Scientist: The target is RNA polymerase sigma70 from Stenotrophomonas, possibly just one domain: MHPLWSDVQLHLPRVWRTVRAYERDRSAQEDLVQEILLAVWQGLPRLRDPARLPAYMLRIAHNLGASHVRQAVRSTDRSPLDQEAMESIADASSDPGEVDTQWLLDALRLIPLPQRQVLLLQLEGFDYKEIAEMLGISTDNVGVRAHRARKALQEIHDGHQ

The starting minibinder is: MSEFEKYRRSKEGFEYLSRGFDRIRELLIALMSGDESISREELSRILKLLLEFMEEIERRERR

Folding the sequences together gives this model.
Amino acid sequence: MHPLWSDVQLHLPRVWRTVRAYERDRSAQEDLVQEILLAVWQGLPRLRDPARLPAYMLRIAHNLGASHVRQAVRSTDRSPLDQEAMESIADASSDPGEVDTQWLLDALRLIPLPQRQVLLLQLEGFDYKEIAEMLGISTDNVGVRAHRARKALQEIHDGHQ
Amino acid sequence: MSEFEKYRRSKEGFEYLSRGFDRIRELLIALMSGDESISREELSRILKLLLEFMEEIERRERR
């Protein structure tokens, strides 16, 4: 057993949260988690700094998650968040007095992938510099994507009322 | 200039807001992780606070 494998299990909930934001179907989520864990296992011997383990795991999770979404999309769903889509999410709420995990995840899945990746990584506690390193983009680009993610989240908030 | 705005601009105020962001982040993560529900009013307050913290982080990162 690799020395860091027990530490991988400590961060498994982060992987599940990421996967749920990319895929709605439970069986497909399980398949994606397995794919991510295999990739993590294969790369563990090259990880030099154990403190970077969560960033390493989530880099893989977001790469495979985004790839999964792109493979499932056939070029017909390119709409950015718009007011009609946001109103449809609000109308689809099954309990006007409560929201659940699935409602929130459905709303997050409407956010375009570049913004979604940055938002999810911010929610996991990474700062702009860490996100830039994980995604292989400039810190300025992280800032642009974070701004767009905030605007998308604002539209979710406005439609949710 | 309001007292809240003066506090927000200080280093001490920013550190307080960062801790508030961590708590809101934890609440949203808990909701995303399981079969939980909260009131729509509570989610609206959490999202509003998250949006305010994200905006402040954006401003400080641009400096």

How does it sit?

Colleague: All structures and binding outcomes here are computed predictions, with nothing measured experimentally. The binder's third helix meets target R17, R20, L104 and L123. A loop follows target residues 98 to 101, and the fourth helix runs past target W103, H157, R150 and Y128.

Scientist: Take binder substitutions L28V, L43M, S44Y and M54Q. L28 grazes target L104 and L123, L43 rests on V99 and W103, S44 hydrogen-bonds to H157, and M54 contacts L119 and R150.

Colleague: This variant is predicted to bind much more weakly, with no reliable pose. Polar glutamine may suit target L119 poorly, but any of the substitutions could contribute.

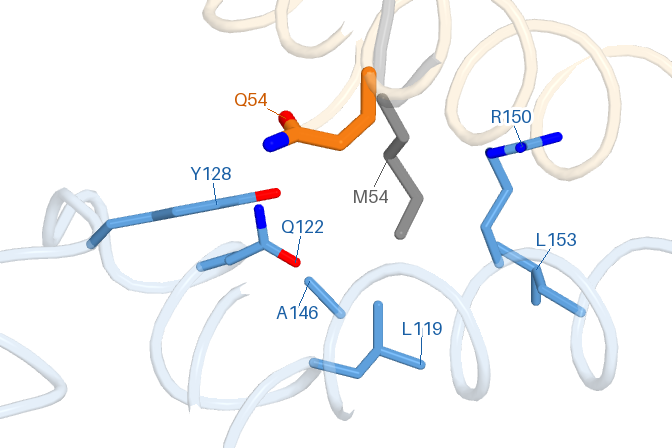
M54Q near target L119 and R150, overlaid on the starting pose, with the old side chain gray, the new orange and target residues blue. Each close-up shows one of several predicted models, with close polar atoms joined by dashes; the text follows the consensus of the predictions, so the two can differ.

Scientist: What about L50I and L51A? L50 touches target L123 and L153, while L51 lies against R150, L153, Q154 and H157.

Colleague: Predicted affinity falls sharply, and the placement is uncertain. Shortening one leucine and shifting the other's branch point probably spoils their fit around target L153.

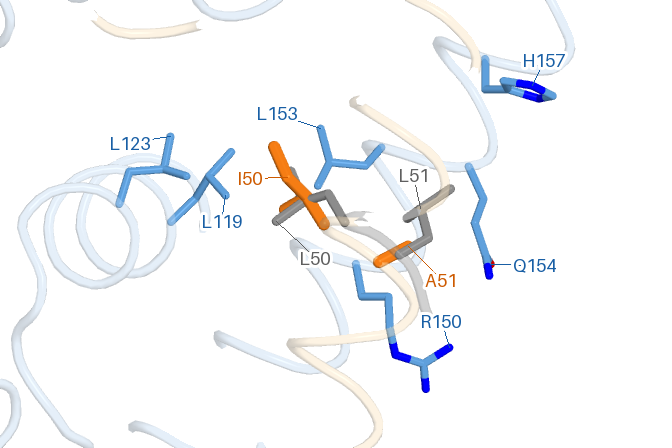
L50I and L51A near target L123, L153 and H157.

Scientist: And L43H, K48N, M54Y and E61F? The old side chains meet, respectively, target V99 and W103, H157 marginally, L119 and R150, and Y128.

Colleague: The predicted effect is strongly negative, leaving no trustworthy complex. A rigid tyrosine may not fit where flexible methionine does, though that is only one candidate.

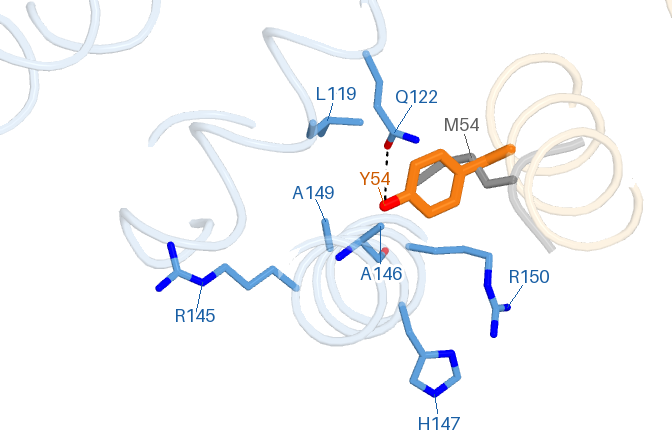
M54Y near target L119, A146 and R150.

Scientist: How do L31G and E61R fare? L31 contacts target L104 and bonds to T101 through its backbone, and E61 rests on Y128.

Colleague: Predicted affinity falls. R61 keeps target Y128 and adds a hydrogen bond to T139. G31 retains the backbone bond but loses L104, and glycine may also loosen the helix.

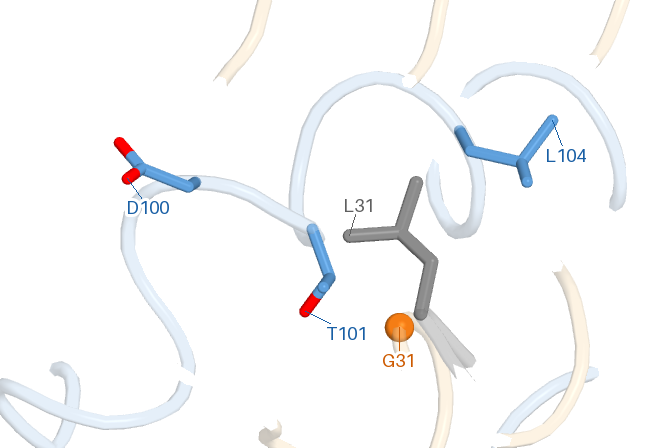
L31G beside target T101 and L104.

Scientist: Consider S37T, I38T, E58K and E61D. S37 hydrogen-bonds to target E98, I38 pairs backbones with V99, E58 bonds to H147 and salt-bridges R150, and E61 touches Y128.

Colleague: The variant is predicted to bind far more weakly and finds no dependable pose. Lysine would replace attraction to target R150 with repulsion, a plausible contributor.

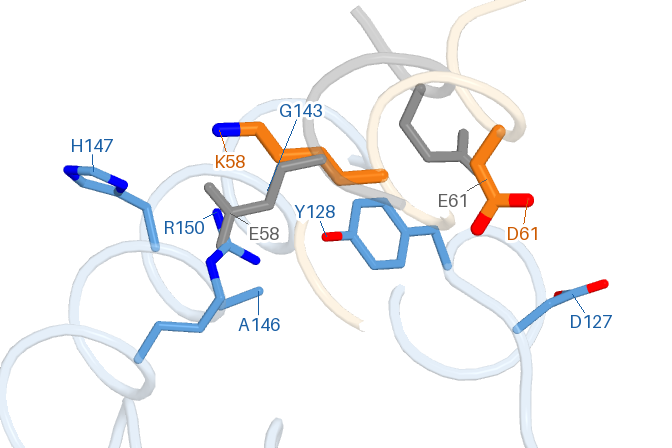
E58K and E61D near target Y128, H147 and R150.

Scientist: What of S33D with E61L? S33 hydrogen-bonds to target R17 and, through its backbone, R20. E61 lies on Y128.

Colleague: Predicted affinity rises, making this the current lead. D33 forms salt bridges with both target arginines, while L61 keeps the Y128 contact. Charge pairing is the likelier explanation, although neither substitution appears alone.

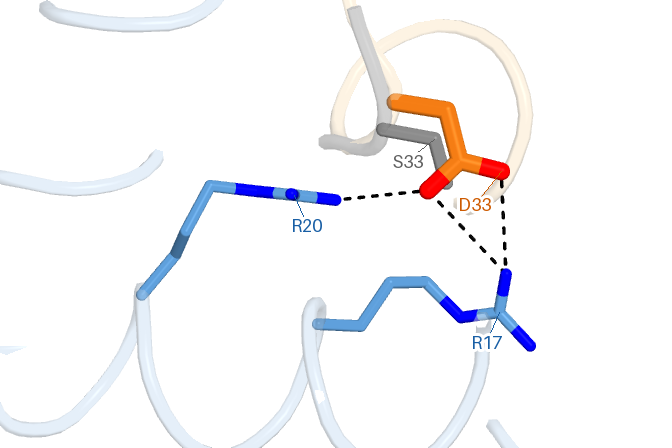
S33D beside target R17 and R20.

Scientist: From there, take M32V, D33F, L50Y and E55K. M32 contacts target R17, L104 and L108, D33 holds those salt bridges, L50 meets L153, and E55 meets R150.

Colleague: This is predicted to bind more weakly. F33 and Y50 add contacts with target leucines, but the salt bridges vanish, V32 no longer reaches L108, and K55 puts positive charge against R150. The added packing apparently cannot compensate.

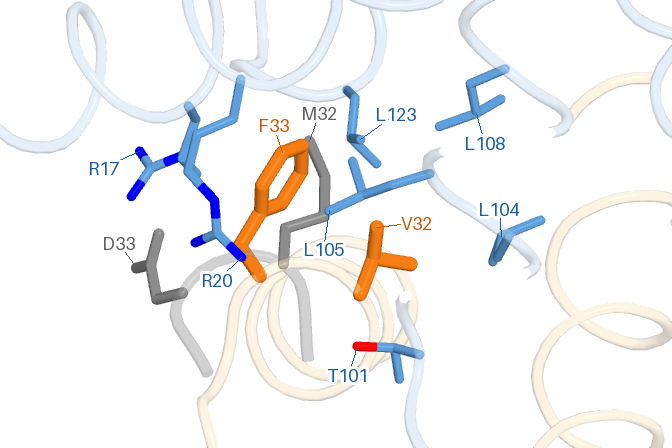
M32V and D33F near target R17, R20, L105 and L108.

Scientist: And I38V with M54I? I38 pairs backbones with target V99, and M54 sits against L119 and R150.

Colleague: Predicted affinity drops steeply, without a credible pose. Isoleucine branches close to the backbone and may lack methionine's reach, so hydrophobicity alone may not suffice at binder position 54.

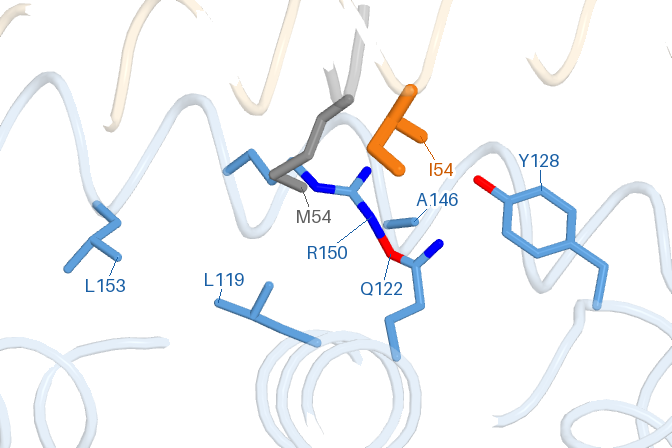
M54I near target L119 and R150.

Scientist: How about F21L, L43W, L47F and E58K? F21 brushes target Q122, L43 contacts V99 and W103, L47 touches H157, and E58 engages H147 and R150.

Colleague: The predicted effect is heavily negative, with no settled placement. The larger rings could crowd the interface, and lysine could repel target R150.

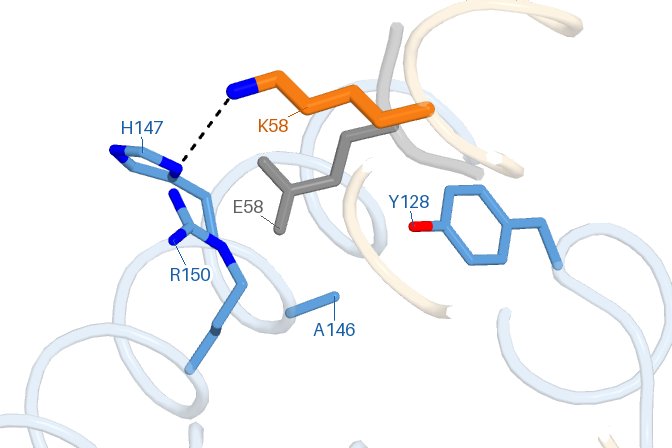
E58K near target H147 and R150.

Scientist: Suppose we take L28V and L43A. L28 only skims target L104 and L123, and L43 lies on V99 and W103.

Colleague: Predicted affinity is essentially unchanged, so neither is kept. V28 contacts target L123 and A43 retains W103, while backbone bonds to V99 and T101 disappear. Smaller side chains seem tolerated here.

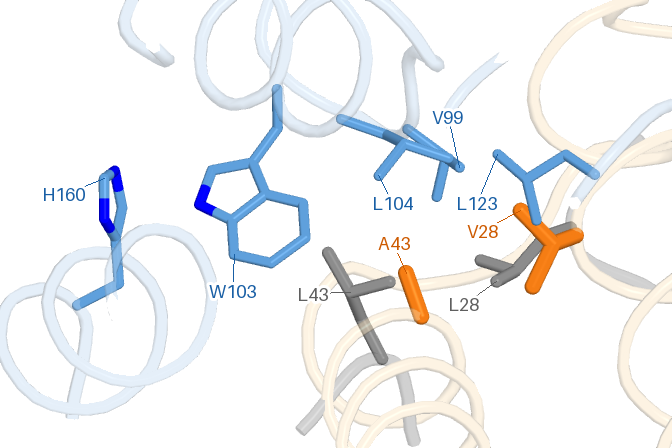
L28V and L43A near target L123 and W103.

Scientist: What about E55W and L61M, where the old residues touch target R150 and Y128, respectively?

Colleague: The predicted effect is neutral, and the current lead stays. Both replacements keep the same partners, suggesting these positions accept different shapes without rewarding them.

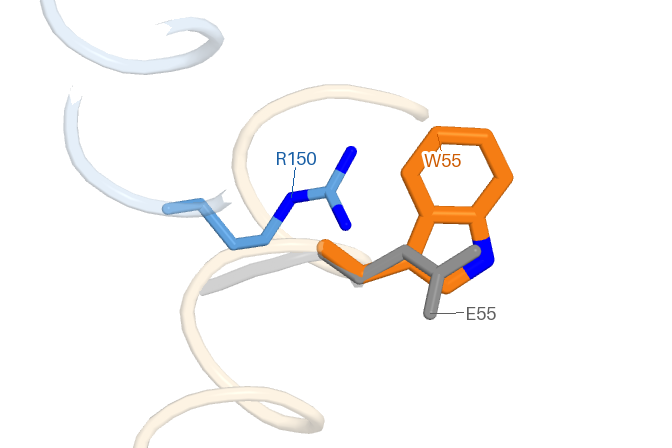
E55W beside target R150.

Scientist: Now combine L28V and L43A with E55D and L61E. The old residues meet target L104 and L123 lightly, V99 and W103, R150, and Y128, respectively.

Colleague: This variant is predicted to bind more tightly and becomes the current lead. V28 meets target L123, A43 meets W103 and H160, and D55 salt-bridges R150. The restored E61 hydrogen-bonds to the Y128 backbone, despite the like charge of nearby D127. Since L28V and L43A were neutral as a pair, one or both acidic substitutions probably matter.

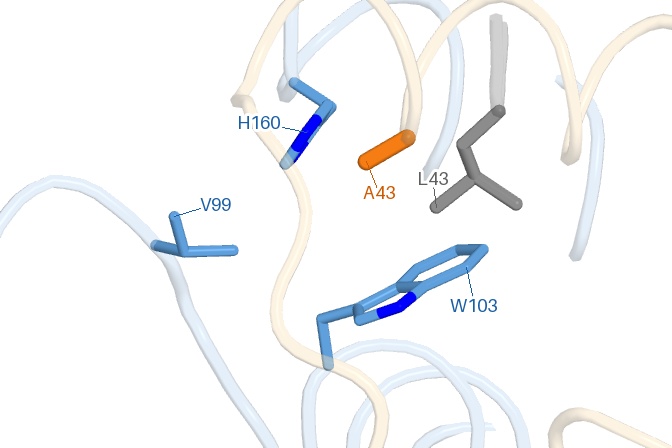
L43A near target W103 and H160.

Scientist: Next come D33T and S44W. D33 salt-bridges target R17 and R20, and S44 hydrogen-bonds to H157.

Colleague: Predicted affinity falls a long way. W44 contacts target W103, I156, H157 and H160, but the serine's hydrogen bonds and the aspartate's salt bridges are gone. Bulk seems a poor trade for those polar interactions.

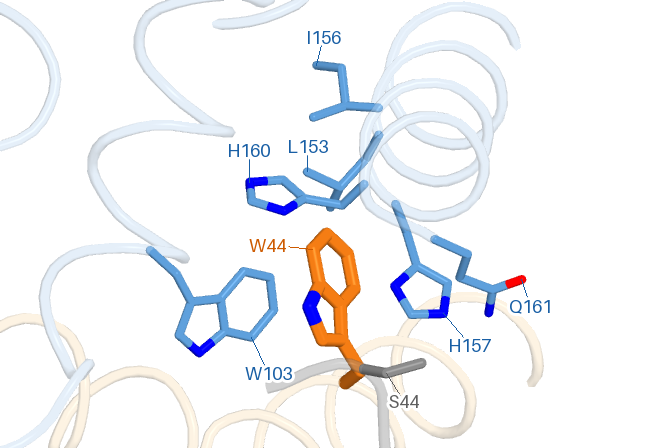
S44W among target W103, I156, H157 and H160.

Scientist: And R40N with L47H? R40 packs against and hydrogen-bonds to target H160, while L47 touches W103, H157 and H160.

Colleague: The predicted effect is negative. N40 makes only a backbone bond to target G97, and H47 bonds to the L153 backbone and contacts I156 and H157. Both lose H160, which may explain the decline.

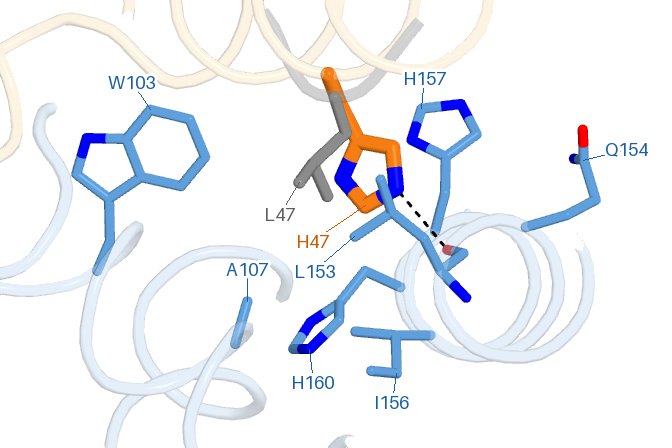
L47H near target L153, I156 and H157.

Scientist: What happens with L50K and L51D? Both leucines contact target L153, and L51 also meets R150, Q154 and H157.

Colleague: The pair is predicted to bind much more weakly, with no convincing pose. Burying charges against target L153 would probably cost too much in lost hydration.

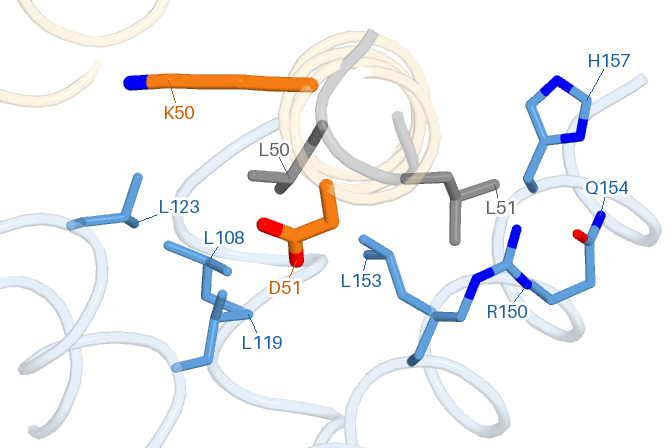
L50K and L51D near target L153 and R150, overlaid on the current lead's pose.

Scientist: Consider V28D, I38T, R40Q and L50F. The old residues contact target L123, V99 and W103, H160, and L153, respectively.

Colleague: Predicted affinity plunges, and the binder's position is unresolved. Aspartate and threonine bring polar groups to hydrophobic partners, a possible cause that cannot be separated from the other substitutions.

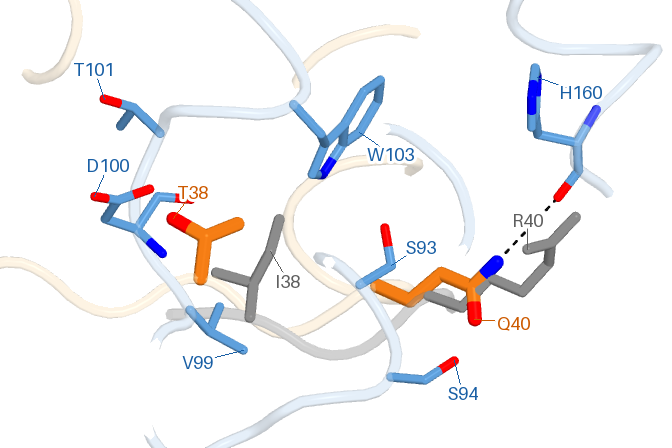
I38T and R40Q near target V99, W103 and H160.

Scientist: How about I38V and L47E? I38 rests on target V99 and W103, and L47 on W103, H157 and H160.

Colleague: This is predicted to bind more tightly and becomes the current lead. V38 keeps target W103, and E47 hydrogen-bonds to H157 and H160, plausibly because a carboxylate suits their polar rings. Binder D35 takes over the target R20 salt bridge from D33. Valine's acceptability here also points toward M54I as the trouble in their earlier pairing.

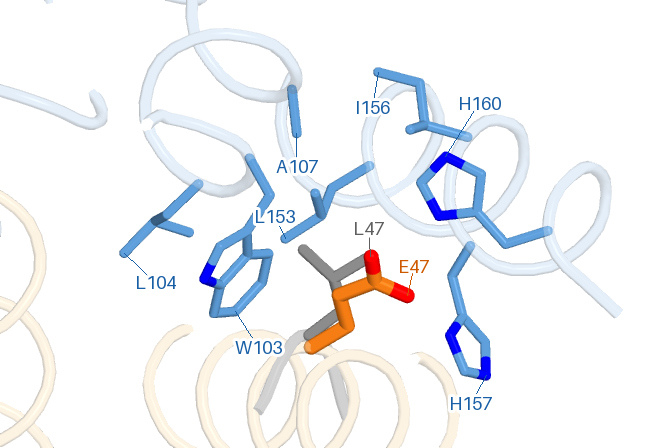
L47E near target W103, H157 and H160.

Scientist: Which design is best overall?

Colleague: That one, carrying L28V, S33D, I38V, L43A, L47E and E55D. It has a confidently modelled interface and is predicted to bind far more tightly than the start: MSEFEKYRRSKEGFEYLSRGFDRIRELVIALMDGDESVSREEASRIEKLLLEFMDEIERRERR

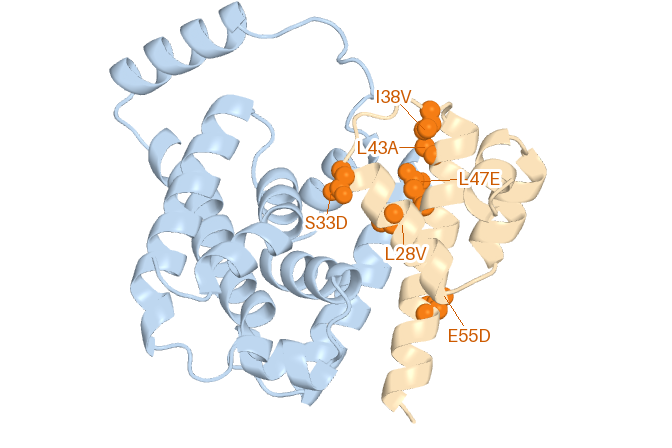
The final complex, with the target pale blue, the binder pale orange and side chains differing from the start as orange spheres.

Scientist: So what does this target want?

Colleague: The predictions favor a hydrophobic core bordered by well-placed acids. Binder L31 and M32 cover target L104, L105 and L108, while L50, L51 and M54 cover L119 and L153. Modest nonpolar side chains at binder 28, 38 and 43 suffice against target L123 and W103. Acids at binder 33, 35 and 55 pair with target R17, R20 and R150, while binder E47 and R40 hydrogen-bond to the H157 and H160 patch.

The predictions disfavor charging or reshaping binder 50, 51 and 54, removing the acid at 33, putting lysine near target R150, and placing large rings at binder 43 or 44. Because substitutions always came in groups, these individual preferences remain inferences.